User: The target is an HTH dtxR-type domain-containing protein from the Terrabacteria group, possibly just one domain of it, and the binder is a 64-residue minibinder.

Target sequence: MESKKYSESLENYLEAICMHGGINVRSIDLAKQLKVSRASVNKAINTLIEEGLVEKELYGDISLTPKGKEISHKILWKHNLLKSFLINILKVEPEIANEEACGIEHSISDETGRKLEKFMEQLKTE

Starting binder: QEDQFGFTEEQIDEMLEKMERTHPDAYKRLMKARDKFSDEQWKSVLEIAMIIFDAIAKKKALKN

A model of the two together, with the target as the first chain:
């Protein structure tokens, strides 16, 4: 069972870039959202460029590559599933549910995500 | 159709006992939801909750 695995930190950057639209994203907006220095953002972006997940645009803006979009969409997909279960089934307060989903989304496999998604969809058809 | 997570009944029972002890409010909310689900659905709810709380507990342990 081998798949390319990126650090939670790098996955958080991918998710943040995607949340800002994934195209022409400014590093200052990422620094604000992630509460890190501009230097930290630049280091992470350089790593993401080396991995083929992000590219620099004219004037230094940041965009996801097709590969970066694929990975970031899976992270967001897991985030939203976990958050929905916590809120709707376990009745966790939305802000707390968001924090807990963020904390565990990187640890949940794609297979677990698919099973969770199927269960949640079955509830809607009742 | 609800064996996609692969937990035994003993594993589920052990996690529920742990959840009642360590997260009593979450346990109470989960058990109040029992009547909303068929027996088959309820097993899935318990398995999903178990996966989620295990991940939360592992994350907390790593912070220590």
């Amino acid at each position: 069972m081998e798949s390319k695995k990126y650090s939670e930190s790098l996955e958080n950057y991918l998710e943040a870039i995607c949340m800002h639209g994934g195209i022409n994203v400014r590093s200052i907006d990422l620094a604000k959202q992630l509460k890190v220095s501009r230097a930290s953002v630049n280091k992470a972006i350089n790593t993401l460029i080396e991995e083929g997940l992000v590219e620099k645009e004219l004037y230094g803006d940041i965009s996801l590559t097709p590969k970066g979009k694929e990975i970031s969409h899976k992270i967001l997909w897991k985030h939203n599933l976990l958050k929905s279960f916590l809120i709707n089934i376990l009745k966790v307060e939305p802000e707390i549910a968001n924090e807990e989903a963020c904390g565990i989304e990187h640890s949940i496999s794609d297979e677990t995500g698919r099973k969770l998604e199927k269960f949640m969809e079955q509830l809607k058809t009742e | 159709q609800e064996d996609q997570f692969g937990f035994t009944e003993e594993q589920i029972d052990e996690m529920l006992e742990k959840m009642e002890r360590t997260h009593p409010d979450a346990y109470k909310r989960l058990m109040k939801a029992r009547d909303k689900f068929s027996d088959e659905q309820w097993k899935s709810v318990l398995e999903i909750a178990m996966i989620i709380f295990d991940a939360i507990a592992k994350k907390k342990a790593l912070k220590n």

What is the site like?

Advisor: It is a largely hydrophobic, helical surface that includes the target's Phe85, Ile89, Leu90, Ile104 and Phe119, bordered by charged residues. The binder's third helix lies along it. Every structure and binding effect here is computed, not measured.

User: Each trial mutates the parent, the best binder so far. What about arginine in place of both Gln41 and Lys59?

Advisor: The pair is computed to be unfavorable. In the parent's third helix, Gln41 hydrogen-bonds to the target's Glu126, while Lys59 forms a salt bridge with Glu8 and a hydrogen bond to the Gly103 backbone. The mutant has no reliable docking position, and neither mutation can be singled out.

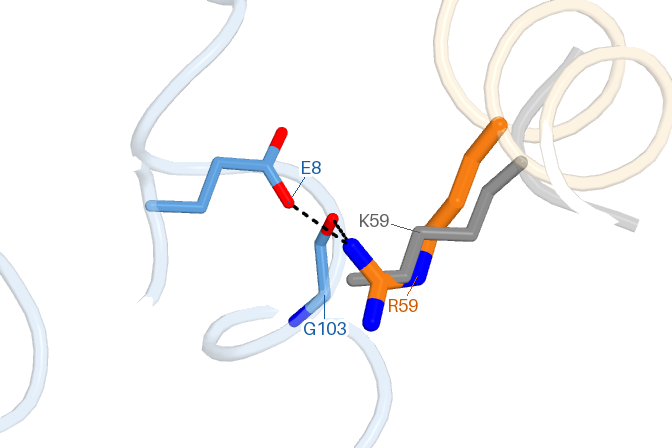
Arginine in place of Lys59 near Glu8 and Gly103, with the old side chain gray, the new one orange and target residues blue. Throughout, dashed lines are the polar contacts of just the one model drawn; some don't hold up in repeat predictions, and the text doesn't count them.

User: And glutamate in place of Arg29, with asparagine in place of Ile56?

Advisor: This version is predicted to bind more weakly. Arg29, in the second helix, rests against the target's Lys91, and Ile56, in the third, grazes Glu100 and Ile104. Reversing a charge or losing a hydrophobic side chain could matter, but the mutant's placement is too uncertain to tell.

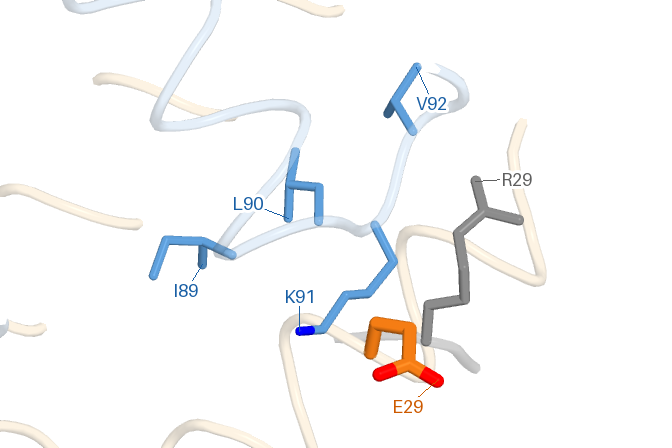
Glutamate in place of Arg29, beside the target's Leu90, Lys91 and Val92.

User: What does glutamine in place of Glu2 do?

Advisor: Predicted binding is about the same. Neither side chain makes lasting target contact from the binder's opening loop, so this charge seems dispensable.

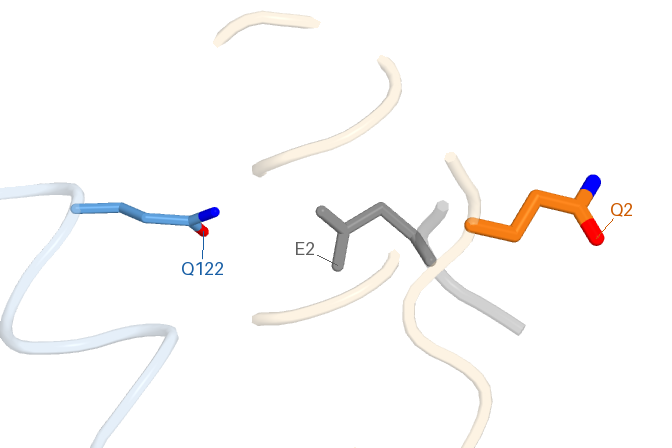
Glutamine in place of Glu2, shown with the target's Gln122.

User: How about glutamate in place of Gln4?

Advisor: It is computed to be neutral. This loop position hydrogen-bonds to the target's Lys115 through the backbone, which either residue can do. The binder's Ile56 also settles against Glu100, without evident benefit.

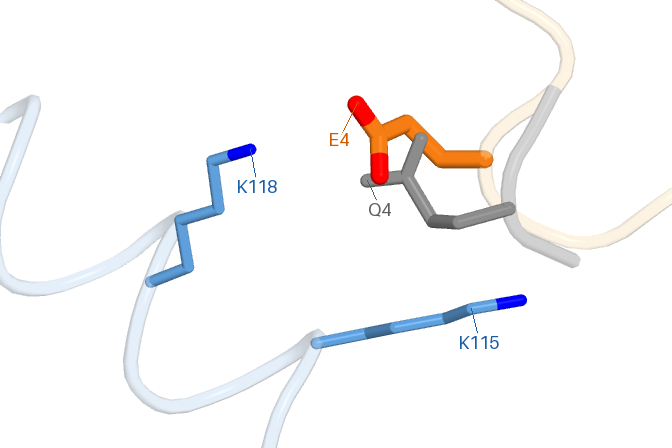
Glutamate in place of Gln4, near the target's Lys115 and Lys118.

User: Suppose we put leucine in place of Phe37?

Advisor: That mutation is computed to be unfavorable. From the loop before the third helix, Phe37 reaches the target's Ile89, Phe119 and Leu123. With leucine, no dependable binding arrangement emerges; the smaller side chain probably cannot span that patch.

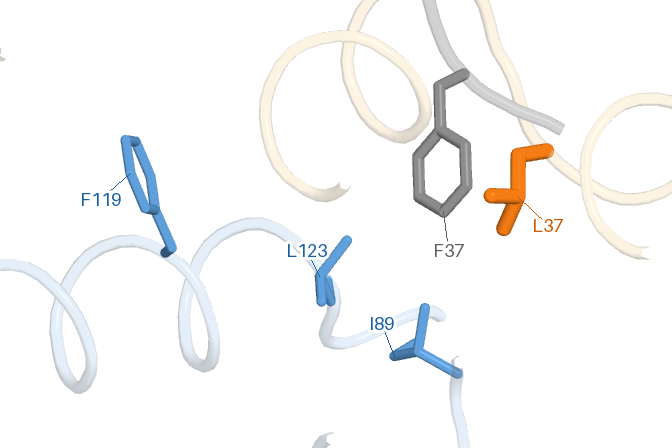
Leucine in place of Phe37, facing the target's Ile89, Phe119 and Leu123.

User: And phenylalanine in place of Ile51?

Advisor: The mutant is predicted to bind more weakly. Ile51, in the third helix, sits against the target's Thr112. A rigid ring may be too bulky there, though the mutant's position is too uncertain to show a clash.

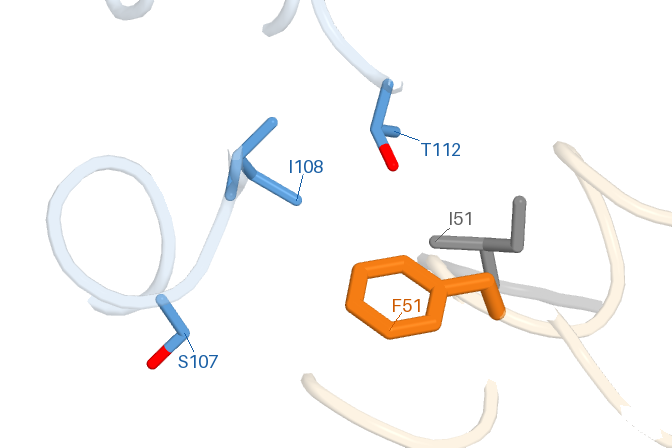
Phenylalanine in place of Ile51, near the target's Ser107, Ile108 and Thr112.

User: What about phenylalanine in place of Arg29, plus glutamine in place of Lys36?

Advisor: Together they are computed to be unfavorable. Both second-helix residues lie near the target's Lys91, so removing their positive charges could ease repulsion. Yet the complex is no longer modelled convincingly, leaving the cause unclear.

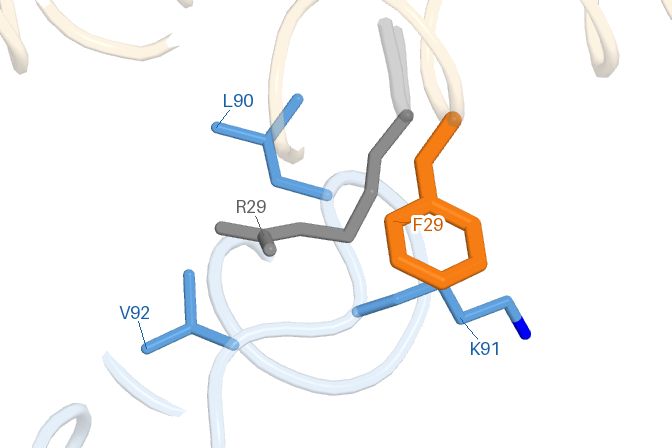
Phenylalanine in place of Arg29, alongside the target's Leu90, Lys91 and Val92.

User: Then alanine in place of Arg29, alone?

Advisor: Predicted binding hardly changes. Alanine keeps the contact with the target's Lys91 and adds Leu90, while the binder's Ile56 meets Glu100. Arginine's length and charge appear unnecessary in this parent.

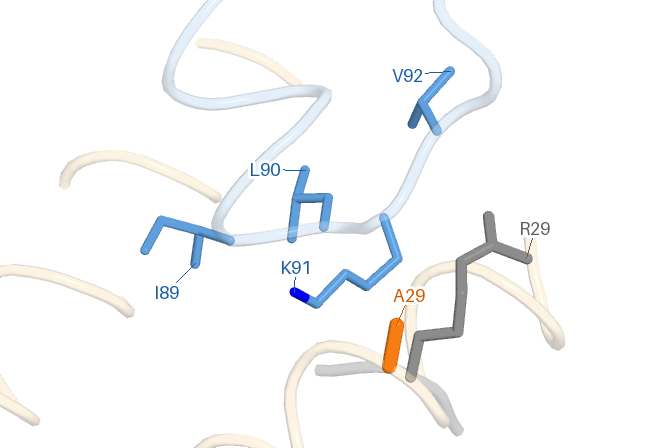
Alanine in place of Arg29, with the target's Ile89 through Val92.

User: And serine in place of Arg29?

Advisor: This too is computed to be neutral. Serine still touches the target's Lys91, and the binder's Ile56 again meets Glu100. A small polar group seems as acceptable as a methyl.

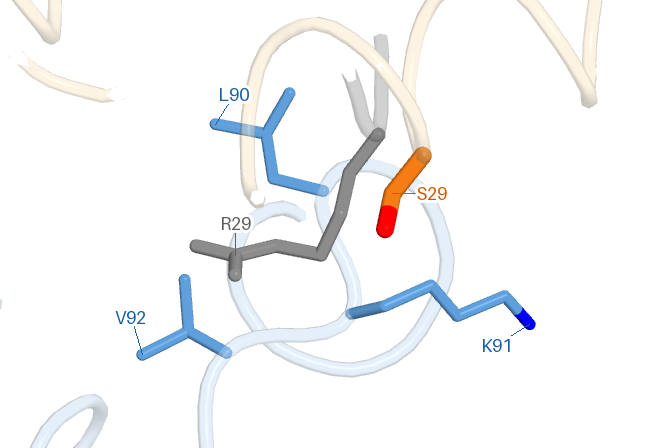
Serine in place of Arg29, next to the target's Leu90, Lys91 and Val92.

User: Does asparagine in place of Arg29 differ?

Advisor: It is predicted to bind about as well as the parent. Asparagine touches the target's Leu90 and Lys91 and hydrogen-bonds to the Leu90 backbone, perhaps only replacing a bond to water. The starting design remains the parent.

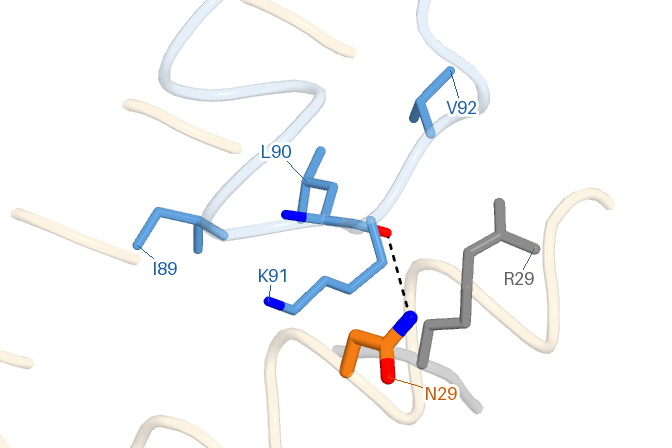
Asparagine in place of Arg29, near the target's Ile89 through Val92.

User: What happens with phenylalanine in place of Leu30?

Advisor: The design is predicted to bind more tightly and becomes the parent. Like leucine, the ring packs from the second helix against the target's Leu90. Elsewhere, the binder's His23 and Ala26 gain contact with Val92, and His23 hydrogen-bonds to Glu100, while Gln4 loses its bond to Lys115. The larger side chain may reseat this part of the binder.

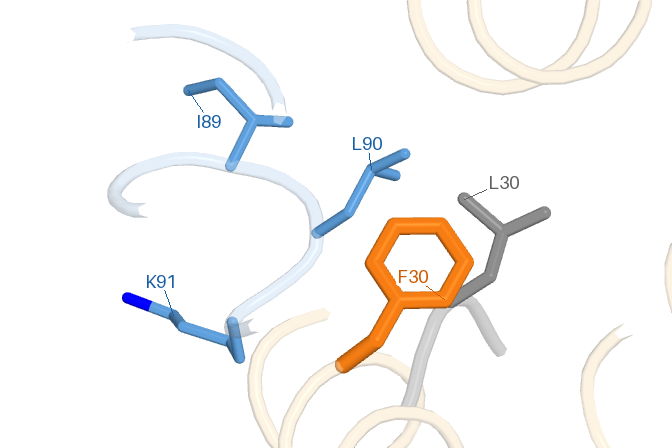
Phenylalanine in place of Leu30, by the target's Ile89, Leu90 and Lys91.

User: How about leucine in place of Ala55, with arginine in place of Lys59?

Advisor: The combination is computed to be favorable, and both mutations carry forward. Leucine extends from the third helix to the target's Ile108 as well as Ile104, plausibly burying more hydrophobic surface. Arginine keeps the Glu8 salt bridge and Gly103 contact, and restores a hydrogen bond to the Gly103 backbone that this parent lacks. The binder's Ile52 loses touch with Leu86. Neither mutation is tested alone, so the gain belongs to the pair.

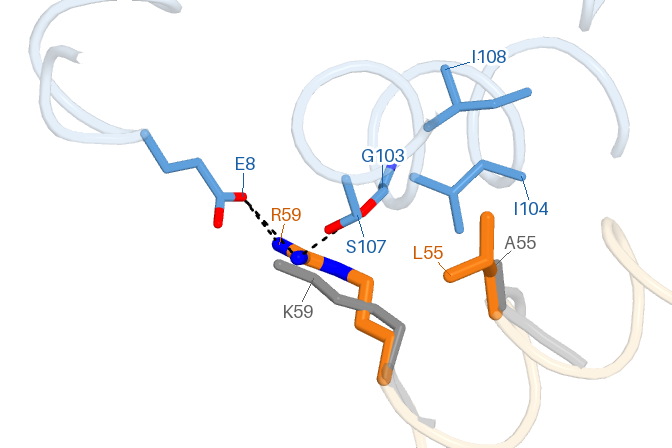
Leucine in place of Ala55 and arginine in place of Lys59, with the target's Glu8, Gly103, Ile104, Ser107 and Ile108.

User: And phenylalanine in place of Ile48?

Advisor: This design is predicted to bind far more tightly, making it the new parent. Ile48, midway along the third helix, contacts the target's Phe85, Leu116 and Phe119. The ring keeps these and also reaches Lys115. It probably fills the space better, with aromatic neighbors to pack against.

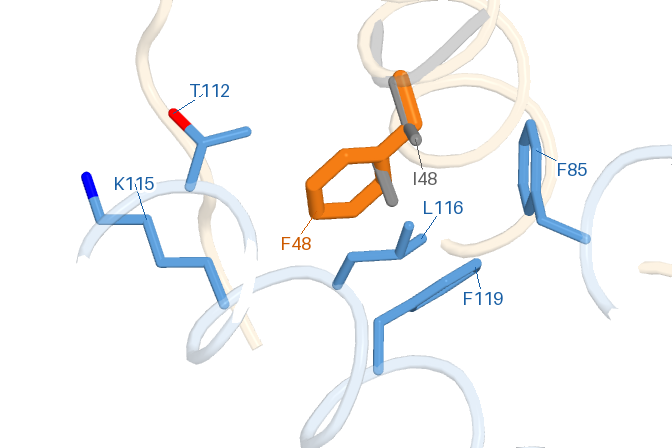
Phenylalanine in place of Ile48, among the target's Phe85, Thr112, Lys115, Leu116 and Phe119.

User: What about leucine in place of Ala26?

Advisor: Binding is predicted to be weaker, so alanine stays. Either residue touches the target's Val92 from the second helix, but with leucine the binder's His23 loses Val92 and Glu100, including its hydrogen bond. The extra bulk may push that loop away, and a new salt bridge from the binder's Lys60 to Glu100 does not compensate.

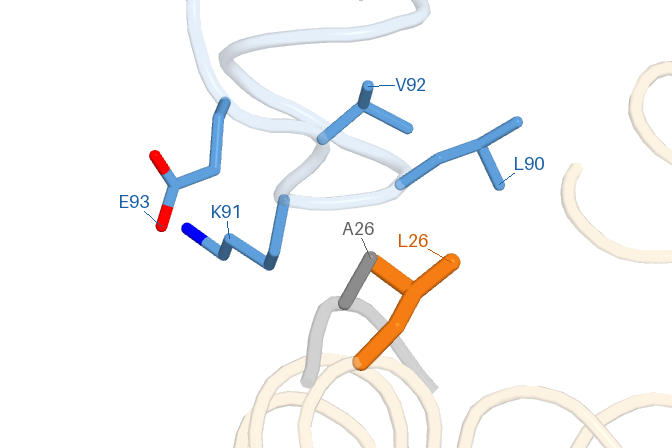
Leucine in place of Ala26, near the target's Leu90 through Glu93.

User: And alanine in place of Val45?

Advisor: That is computed to be strongly unfavorable, and valine is kept. From the third helix, valine touches the target's Ile89 and Phe119; alanine reaches only Phe119. The binder's Ala49 gains Phe85, but His23 again loses Val92 and Glu100. The smaller side chain likely leaves a gap that shifts the binder.

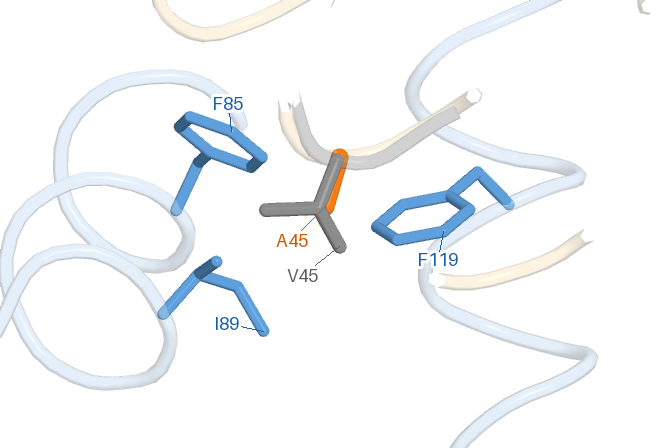
Alanine in place of Val45, facing the target's Phe85, Ile89 and Phe119.

User: What does threonine in place of Phe5 do?

Advisor: Predicted binding is essentially unchanged, and the parent stands. Phe5, in the opening loop, only brushes the target's Lys115, and threonine makes no persistent contact, so little seems to be lost.

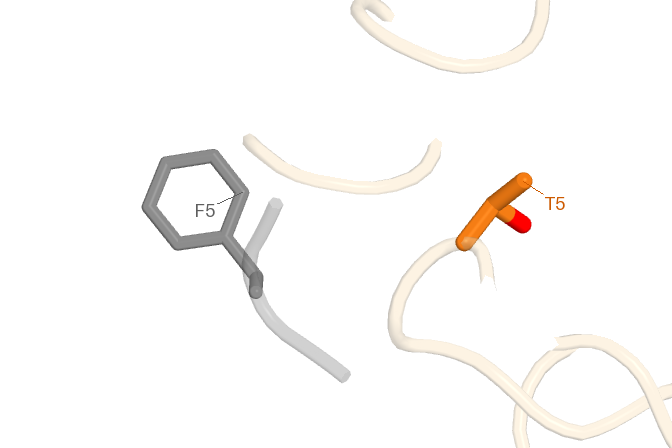
Threonine in place of Phe5, with the old binder overlaid on the new pose and no target residue close enough to draw.

User: Which design is best overall?

Advisor: The one carrying Phe30, Phe48, Leu55 and Arg59. It is predicted to bind far more tightly than the start, with a confidently modelled interface.

Final binder: QEDQFGFTEEQIDEMLEKMERTHPDAYKRFMKARDKFSDEQWKSVLEFAMIIFDLIAKRKALKN

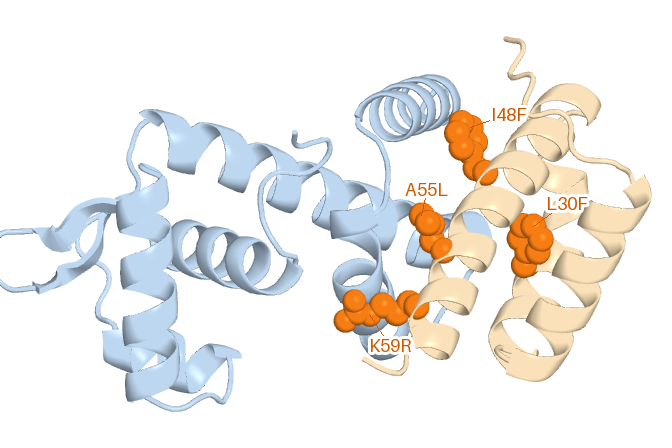
The final complex, with the target pale blue, the binder pale orange and side chains that differ from the start as orange spheres.

User: So what does this target want from a binder?

Advisor: The predictions favor closely fitted hydrophobic side chains, chiefly along the third helix. They favor phenylalanine at binder position 48 against the target's Phe85 and Phe119, at 37 against Ile89 and Leu123, and at 30 against Leu90, with Val45 filling in beside Ile89. Leu55 and Arg59 are favored as a pair, one covering the target's Ile104 and Ile108, the other engaging Glu8 and Gly103. The binder's His23 bond to Glu100 also seems worth preserving, though no trial mutates it.

The predictions disfavor shrinking the binder's Phe37 or Val45, and enlarging Ala26 or Ile51. Positions 2, 4 and 5 tolerate the mutations tried. So does 29, when changed alone in the starting design, although Arg29 forms a salt bridge with the target's Glu93 in the final one. Added bulk appears useful only where the target has room for it.